Student: The target is cytidylate kinase from Halobacterium salinarum: MLVTISGPPGSGKSTVASTLADHLSYEHISGGDIFRGLAEDRDLTLAEFNELAEEDPQIDKDLDRRLRETARGRDDIVLESRLAGWMAGEYADIKIWLDAPMSVRARRIAEREDKTPAAARAETEAREESETQRYEEYYAIDFDDITIYDLSVNTARWGPDAVTDIVLDAVDAYQAERDEGPTPIENVRYQF

The starting minibinder has 83 residues: SERAERTLRGLFSFLERIAQSPNPEKAAFASGMRQRASFLKDLGLTPEEIPELAGATFARNYEALKLFWDDPGDLAELASFYQ

In silico complex, binder last:
């Protein structure tokens, strides 16, 4: 089975994705794993590849292409990335969105990165606006449309372990023979 | 590890302080490095990887940074995260 875990910065997505993969005995493939894999494919060190990625917007498209290729070609994985649900599309069995109010996410980021909540909010908002515009321009994706996700959780409502337990229970309860169909992912321009 | 996490947090704190500099070139560089580090962390790079990448960026730009960086102590502190 292929499961996607997506969410904005500060949503806790990597911890949930890692724990879910361990529970299912699946591989956890993060955006970082995709990034490292692209560096390796180009025979570059991670530092050299990161410099290229800062200078060349095609690298962002290459990351997104690899997300889709991974979803199409792999099974028994948890694919964790902001765009994983959209890029996996029809290849995902379950698409999960983990979110929290901006004020909560900004506070979480501020604590982790030792910055003010105001700085964390401003940086996160700027990044999210830029990425949302890019996803629309490149792929015709309405990133604010969370109806594509089979489960969406406001992670501010529970402790971290309880959020993880909710996700594990939802995945364990899934039975293909009782599935009446996912929300279709349509009108996406998969051009990289 | 806890040690790698503390190192990364120290890097973020240092870059935030420099991003508040009245020197606009210094502030812009620090802000850019901080935003990239935050992006890489969210992407899933590790506390071991991120300071090394920041250090490589610093090393490649060192001579240009010396032209506008008005406090050599701050440069020395930034360099310490590359080690």
């Amino acid at each position: 089975m292929l499961v996607t875990i997506s969410g904005p910065p500060g949503s806790g997505k990597s911890t949930v994705a890692s724990t879910l993969a361990d529970h299912l005995s699946y591989e956890h493939i993060s955006g970082g794993d995709i990034f490292r894999g692209l560096a390796e494919d180009r025979d570059l060190t991670l530092a050299e590849f990161n410099e290229l990625a800062e200078e060349d917007p095609q690298i962002d498209k290459d990351l997104d292409r690899r997300l889709r290729e991974t979803a199409r070609g792999r099974d028994d994985i948890v694919l964790e990335s902001r765009l994983a649900g959209w890029m996996a599309g029809e290849y995902a069995d379950i698409k999960i969105w983990l979110d929290a109010p901006m004020s909560v996410r900004a506070r979480r980021i501020a604590e982790r990165e030792d910055k003010t909540p105001a700085a964390a909010r401003a940086e996160t908002e700027a990044r999210e606006e830029s990425e949302t515009q890019r996803y629309e321009e490149y792929y015709a994706i309405d990133f604010d449309d969370i109806t594509i996700y089979d489960l969406s959780v406001n992670t501010a409502r529970w402790g971290p372990d309880a959020v993880t337990d909710i996700v594990l229970d939802a995945v364990d309860a899934y039975q293909a023979e009782r599935d009446e169909g996912p929300t279709p992912i349509e009108n996406v321009r998969y051009q990289f | 590890s806890e040690r790698a996490e503390r190192t990364l947090r120290g890097l973020f704190s240092f870059l935030e302080r420099i991003a508040q500099s009245p020197n606009p070139e210094k502030a812009a560089f620090a802000s850019g490095m901080r935003q990239r580090a935050s992006f890489l962390k969210d992407l899933g790079l590790t506390p071991e990887e991120i300071p090394e990448l920041a250090g490589a960026t610093f090393a490649r730009n060192y001579e240009a940074l010396k032209l506008f960086w008005d406090d050599p102590g701050d440069l020395a502190e930034l360099a310490s995260f590359y080690q």

Where do they meet?

Tutor: The site combines a charged region, including target Lys13, Glu113, Lys115, Glu123 and Arg127, with a nonpolar patch around target Gly31, Phe35 and Leu46. All structures and effects here are computed predictions, not measurements.

Student: Binder Phe12 rests against target Glu113, while binder Arg34 pairs with target Glu123 beside Lys115. Does Phe12Arg/Arg34Trp hurt or help predicted binding?

Tutor: It hurts predicted binding badly, so the start remains the current lead. The binder shifts, and both new residues touch target Lys115 and Glu123. Trading a ring for a positive charge near that lysine may be costly, as may the bulky tryptophan.

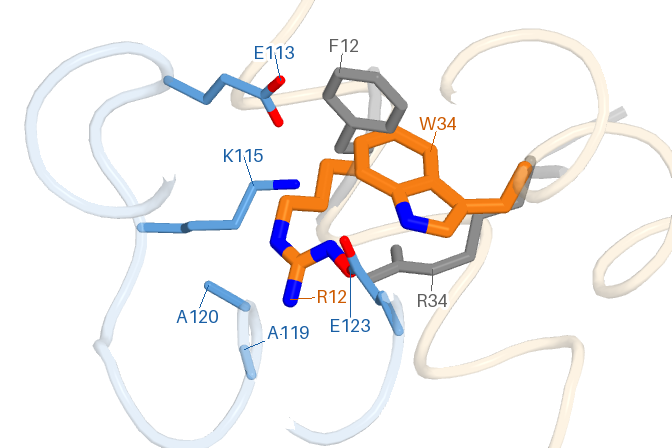
Phe12Arg/Arg34Trp near target Glu113, Lys115 and Glu123, with the old binder overlaid on the new pose, old side chains gray, new ones orange and target residues blue. In every panel, a dashed line is a polar contact in that particular model; a bond that most other predictions lack is treated as absent in the text.

Student: Binder Ser38 hydrogen-bonds to target Glu113, and binder Lys41 grazes target Arg112 and Glu113. Would Ser38His/Lys41Tyr be a step backward?

Tutor: No, the prediction is more like standing still, and the lead stays. The histidine bonds to target Glu113 and Glu123, and the tyrosine meets target Arg112. Binder Ser13 loses contact with target Asp114, perhaps offsetting those gains.

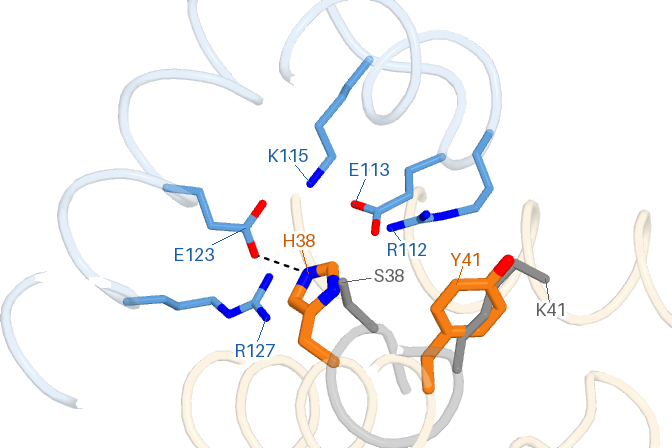
Ser38His/Lys41Tyr beside target Arg112, Glu113 and Glu123.

Student: Binder Leu43 touches target Gly31 and Phe35, and binder Leu53 touches target Leu46, Ala47 and Asn50. Is weaker binding predicted for Lys41Tyr/Leu43Ser/Leu53Thr?

Tutor: Yes, weaker binding is predicted, so it is dropped. The serine loses that packing, while the threonine still reaches target Leu46 and Asn50. Small polar groups probably cover this greasy patch poorly.

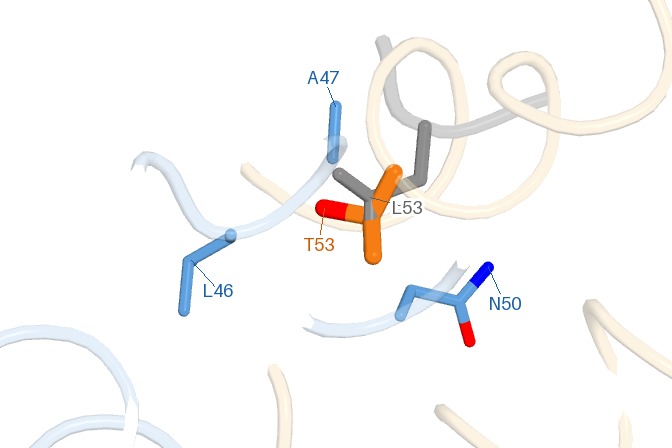
Leu53Thr with target Leu46, Ala47 and Asn50.

Student: Gln35Ala/Leu43Met/Leu53Ile changes the same leucines, plus a glutamine lying against target Glu123. Is this mutant expected to lose grip?

Tutor: No, its modelled grip tightens, and it becomes the current lead. The new residues touch much the same partners. Their nonpolar shapes may fit better, but no single replacement can take the credit.

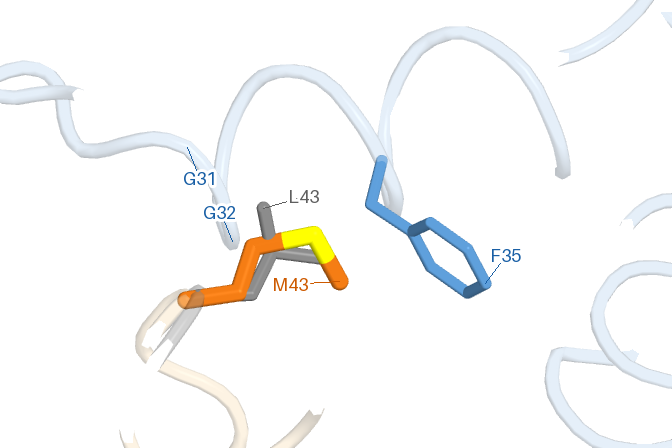
Leu43Met with target Gly31, Gly32 and Phe35.

Student: Binder Glu16 and Arg34 both touch target Lys115, and the arginine pairs with target Glu123. Does Glu16Asp/Arg34Ser hurt or help?

Tutor: It helps slightly in the prediction, and both replacements are kept. The aspartate retains its neighbor, and the serine hydrogen-bonds to target Lys115 and Glu123. Relieving repulsion between arginine and lysine may outweigh the lost salt bridge.

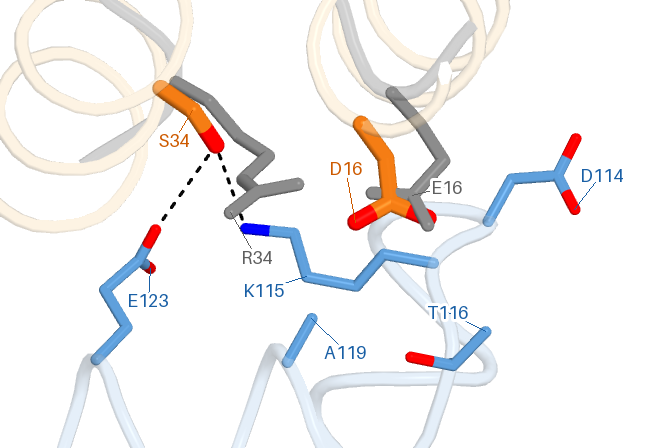
Glu16Asp/Arg34Ser near target Lys115 and Glu123.

Student: Binder Asp42 forms salt bridges with target Lys13 and Arg127, binder Gly44's backbone bonds to target Arg36, and binder Ile53 touches target Leu46 and Asn50. Would Asp42Gln/Gly44Gln/Ile53Ser be a step backward?

Tutor: Yes, predicted binding worsens sharply, and the lead stands. The mutant cannot be placed reliably, so its contacts are unknown. Losing the charge, the flexible glycine or the nonpolar packing could each contribute.

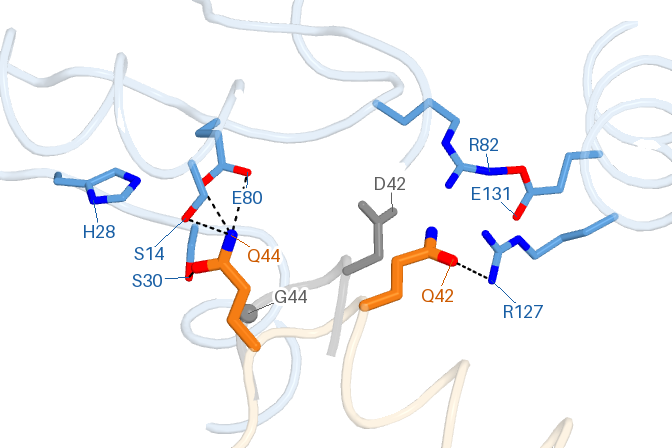
Asp42Gln/Gly44Gln with target Ser30, Glu80, Arg82 and Arg127.

Student: Binder Phe39 lies against target Arg127, and binder Met43 against target Gly31 and Phe35. Is Phe39Tyr/Met43Leu expected to bind less well than the current lead?

Tutor: No, comparable binding is expected, and neither replacement is adopted. Both keep those partners, suggesting that similar side chains do the same jobs here.

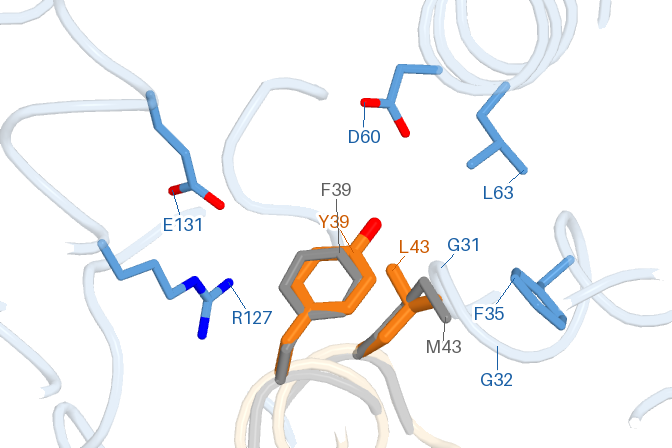
Phe39Tyr/Met43Leu near target Gly31, Phe35 and Arg127.

Student: Asp16Glu/Phe39Tyr pairs that ring change with a longer version of the acid touching target Lys115. Is it predicted to lose grip?

Tutor: No, its computed grip stays about the same, so the lead holds. The tyrosine reaches target Arg82 as well as Arg127, while the glutamate only skims the target. Neither difference seems to matter much.

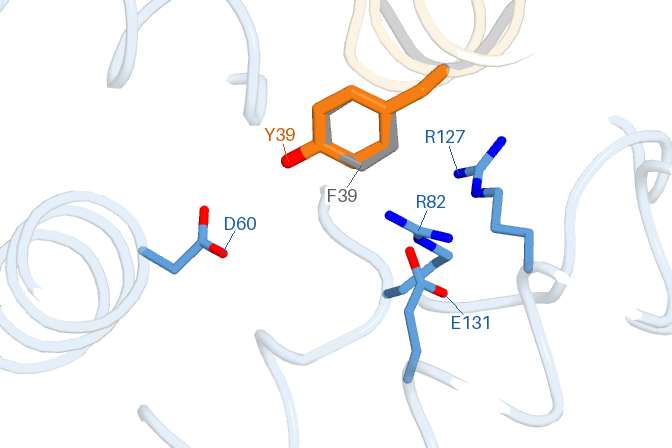
Phe39Tyr with target Arg82 and Arg127.

Student: Binder Phe12 touches target Glu113, binder Asp16 touches target Lys115, and binder Pro72 has no lasting contact. Does Phe12Gln/Asp16Glu/Pro72Asp hurt or help?

Tutor: It hurts predicted binding and is set aside. Positions 12 and 16 keep their partners and 72 still has none, but binder Ser34 loses its bond to target Glu123. The missing aromatic surface is one possible cause.

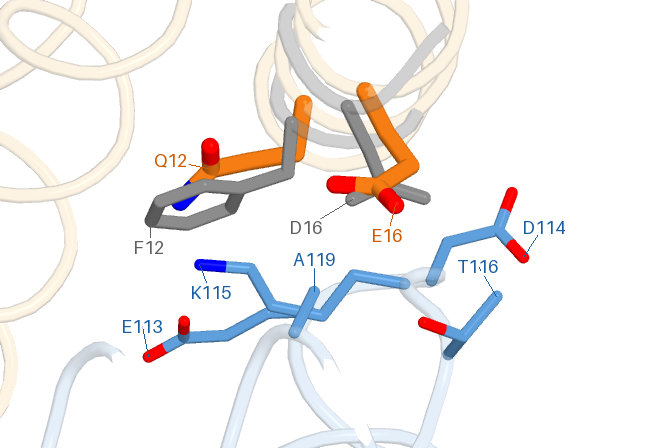
Phe12Gln/Asp16Glu near target Glu113 and Lys115.

Student: Asp16Glu/Tyr82Phe again alters the acid beside target Lys115, along with a tyrosine outside the interface. Would that be a step backward?

Tutor: No, it is a predicted step forward and becomes the current lead. The glutamate only brushes target Lys115, Thr116 and Ala119, and the phenylalanine makes no consistent contact. The contacts do not explain this gain.

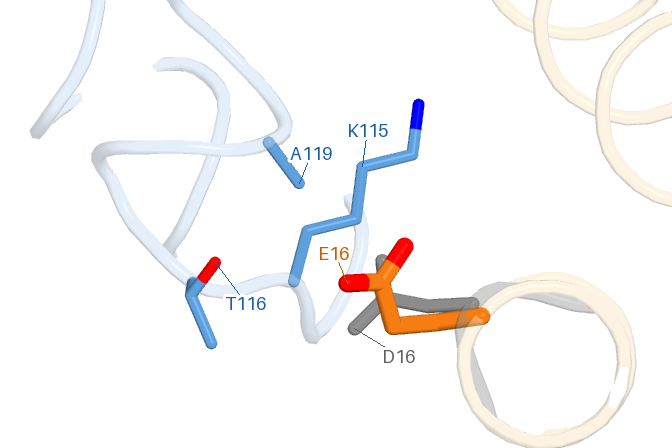
Asp16Glu with target Lys115, Thr116 and Ala119.

Student: In this lead, binder Phe39 still meets target Arg127, and binder Met43 meets target Gly31 and Phe35. Is weaker binding predicted for Phe39Tyr/Met43Leu now?

Tutor: No, comparable binding is again predicted, leaving the lead unchanged. Those contacts persist, and the leucine also leans on target Gly32. Both positions appear to tolerate conservative changes.

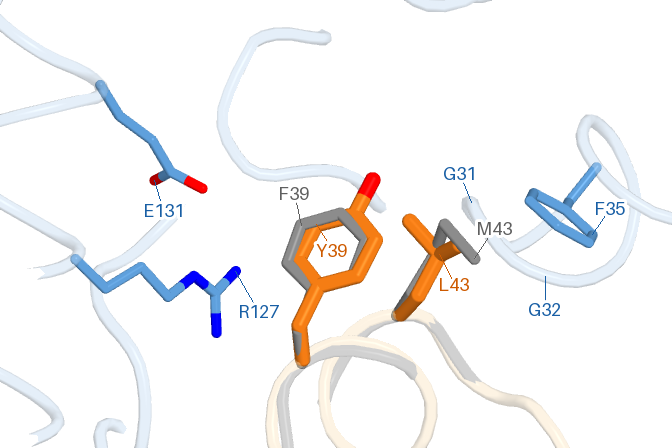
Phe39Tyr/Met43Leu beside target Gly32, Phe35 and Arg127.

Student: Binder Phe12 now touches target Glu113 and Lys115, while binder Arg36 bonds to target Asn50 and touches Glu54. Is Phe12Trp/Arg36Lys expected to lose grip?

Tutor: No, its predicted grip is similar, and the lead stays. The tryptophan keeps target Glu113, while the lysine bonds to target Asn50 and pairs with Glu54. Preserving a ring and a positive charge probably suffices.

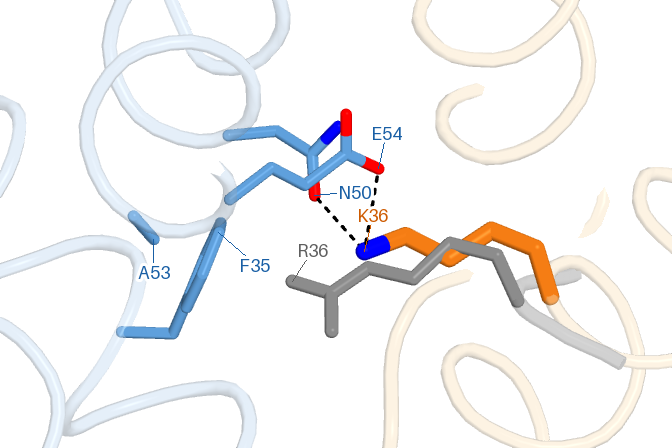
Arg36Lys with target Asn50 and Glu54.

Student: Binder Phe39 rests on target Arg127, and binder Arg60 forms a salt bridge with target Glu51. Does Phe39Gln/Arg60Tyr hurt or help?

Tutor: It hurts modelled binding and is not kept. The glutamine touches target Arg127 and bonds to Glu131, and the tyrosine lies along target Ala47, Glu48 and Glu51. These contacts apparently cannot make up for the lost ring at 39 and salt bridge at 60.

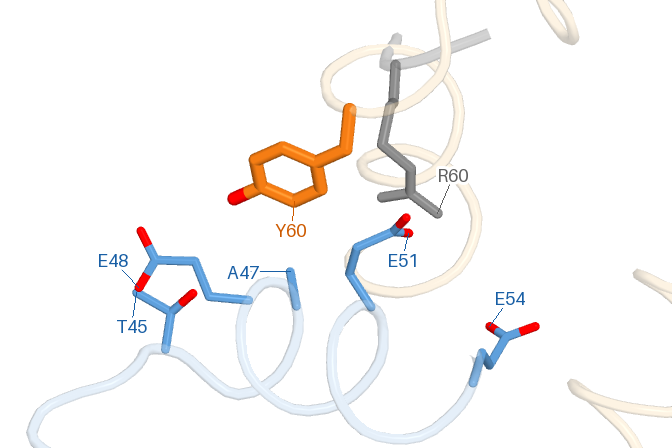
Arg60Tyr with target Ala47, Glu48 and Glu51.

Student: Binder Met43 covers target Gly31 and Phe35, whereas binder Pro47 and Ala76 have no regular target partners. Would Met43Leu/Pro47Ala/Ala76Glu be a step backward?

Tutor: No, predicted binding hardly moves, so the lead remains. The leucine covers the same patch plus target Gly32, and the other two stay out of contact, which likely explains the tolerance.

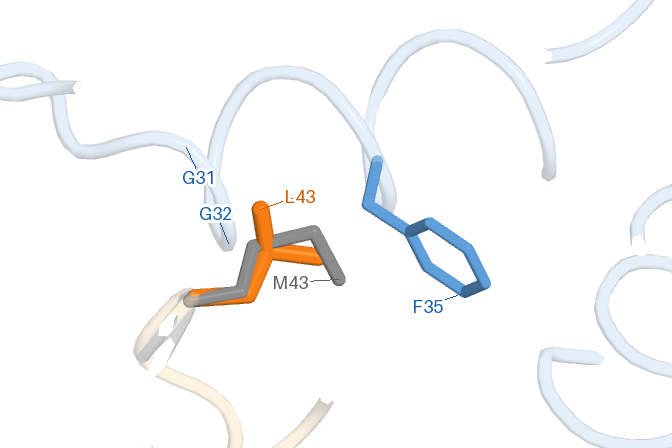
Met43Leu with target Gly31, Gly32 and Phe35.

Student: Met43Phe/Gly44Asp changes that methionine and the glycine bonded to target Arg36. Is it expected to bind less well?

Tutor: Yes, weaker binding is predicted, and it is dropped. The phenylalanine keeps the methionine's partners. The aspartate retains the backbone bond and touches target Ser30, but sits near target Glu80. Charge repulsion, a stiffer loop or the ring's bulk could be responsible.

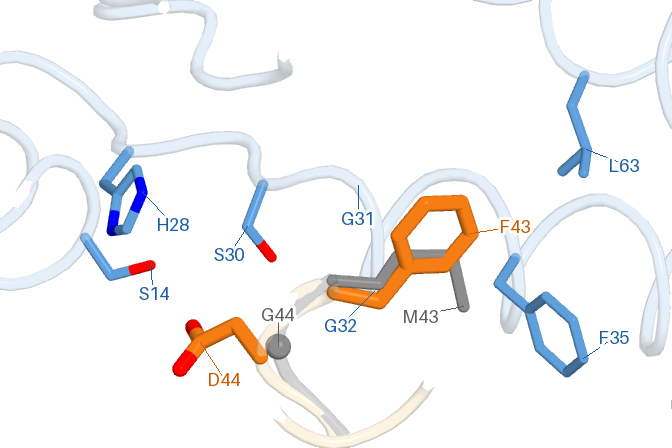
Met43Phe/Gly44Asp near target Ser30, Gly31 and Phe35.

Student: Binder Arg17 has no stable contact, binder Arg36 engages target Asn50 and Glu54, and binder Met43 covers target Gly31 and Phe35. Is Arg17Glu/Arg36Pro/Met43Gln expected to lose grip?

Tutor: Yes, its predicted grip loosens greatly, so the lead stands. The proline loses the arginine's contacts, and the glutamine no longer reaches target Phe35. Proline may also distort the binder's second helix, which carries much of the interface.

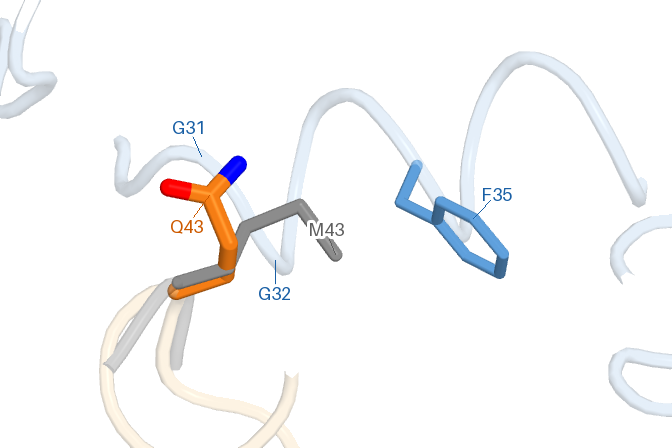
Met43Gln with target Gly31, Gly32 and Phe35.

Student: Which design ranks best overall?

Tutor: The one carrying Arg34Ser/Gln35Ala/Leu43Met/Leu53Ile/Tyr82Phe, with position 16 back at glutamate: SERAERTLRGLFSFLERIAQSPNPEKAAFASGMSARASFLKDMGLTPEEIPEIAGATFARNYEALKLFWDDPGDLAELASFFQ

It is predicted to bind far better than the start, with a confidently modelled interface.

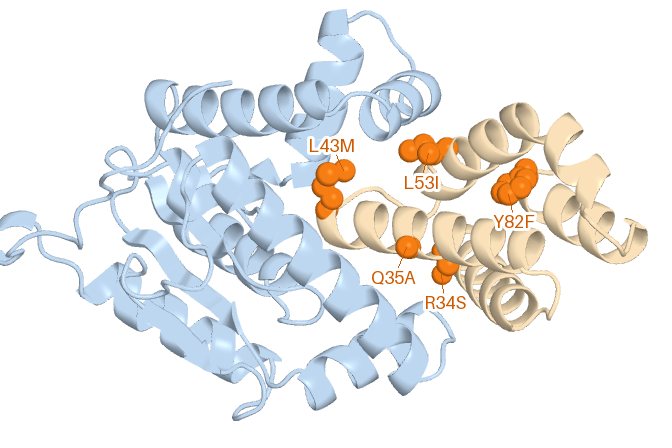
The whole final complex, with the target pale blue, the binder pale orange and side chains that differ from the start as orange spheres.

Student: What does this target want from a binder?

Tutor: Because the replacements come in groups, individual preferences are inferences. The predictions favor complementary charges: binder Asp42 against target Lys13 and Arg127, binder Arg60 against target Glu51, and arginine or lysine at binder 36 near target Asn50 and Glu54.

They also favor aromatic rings at binder 12 and 39, against target Glu113 and Arg127 respectively. Methionine or leucine at binder 43 suits target Phe35, and a nonpolar residue such as isoleucine at binder 53 suits target Leu46. Small residues at binder 34 and 35 and glycine at 44 fare well.

They disfavor mutants that put polar groups on the nonpolar patch, an acid near target Glu80, a positive charge beside target Lys115, or proline within the binder's second helix.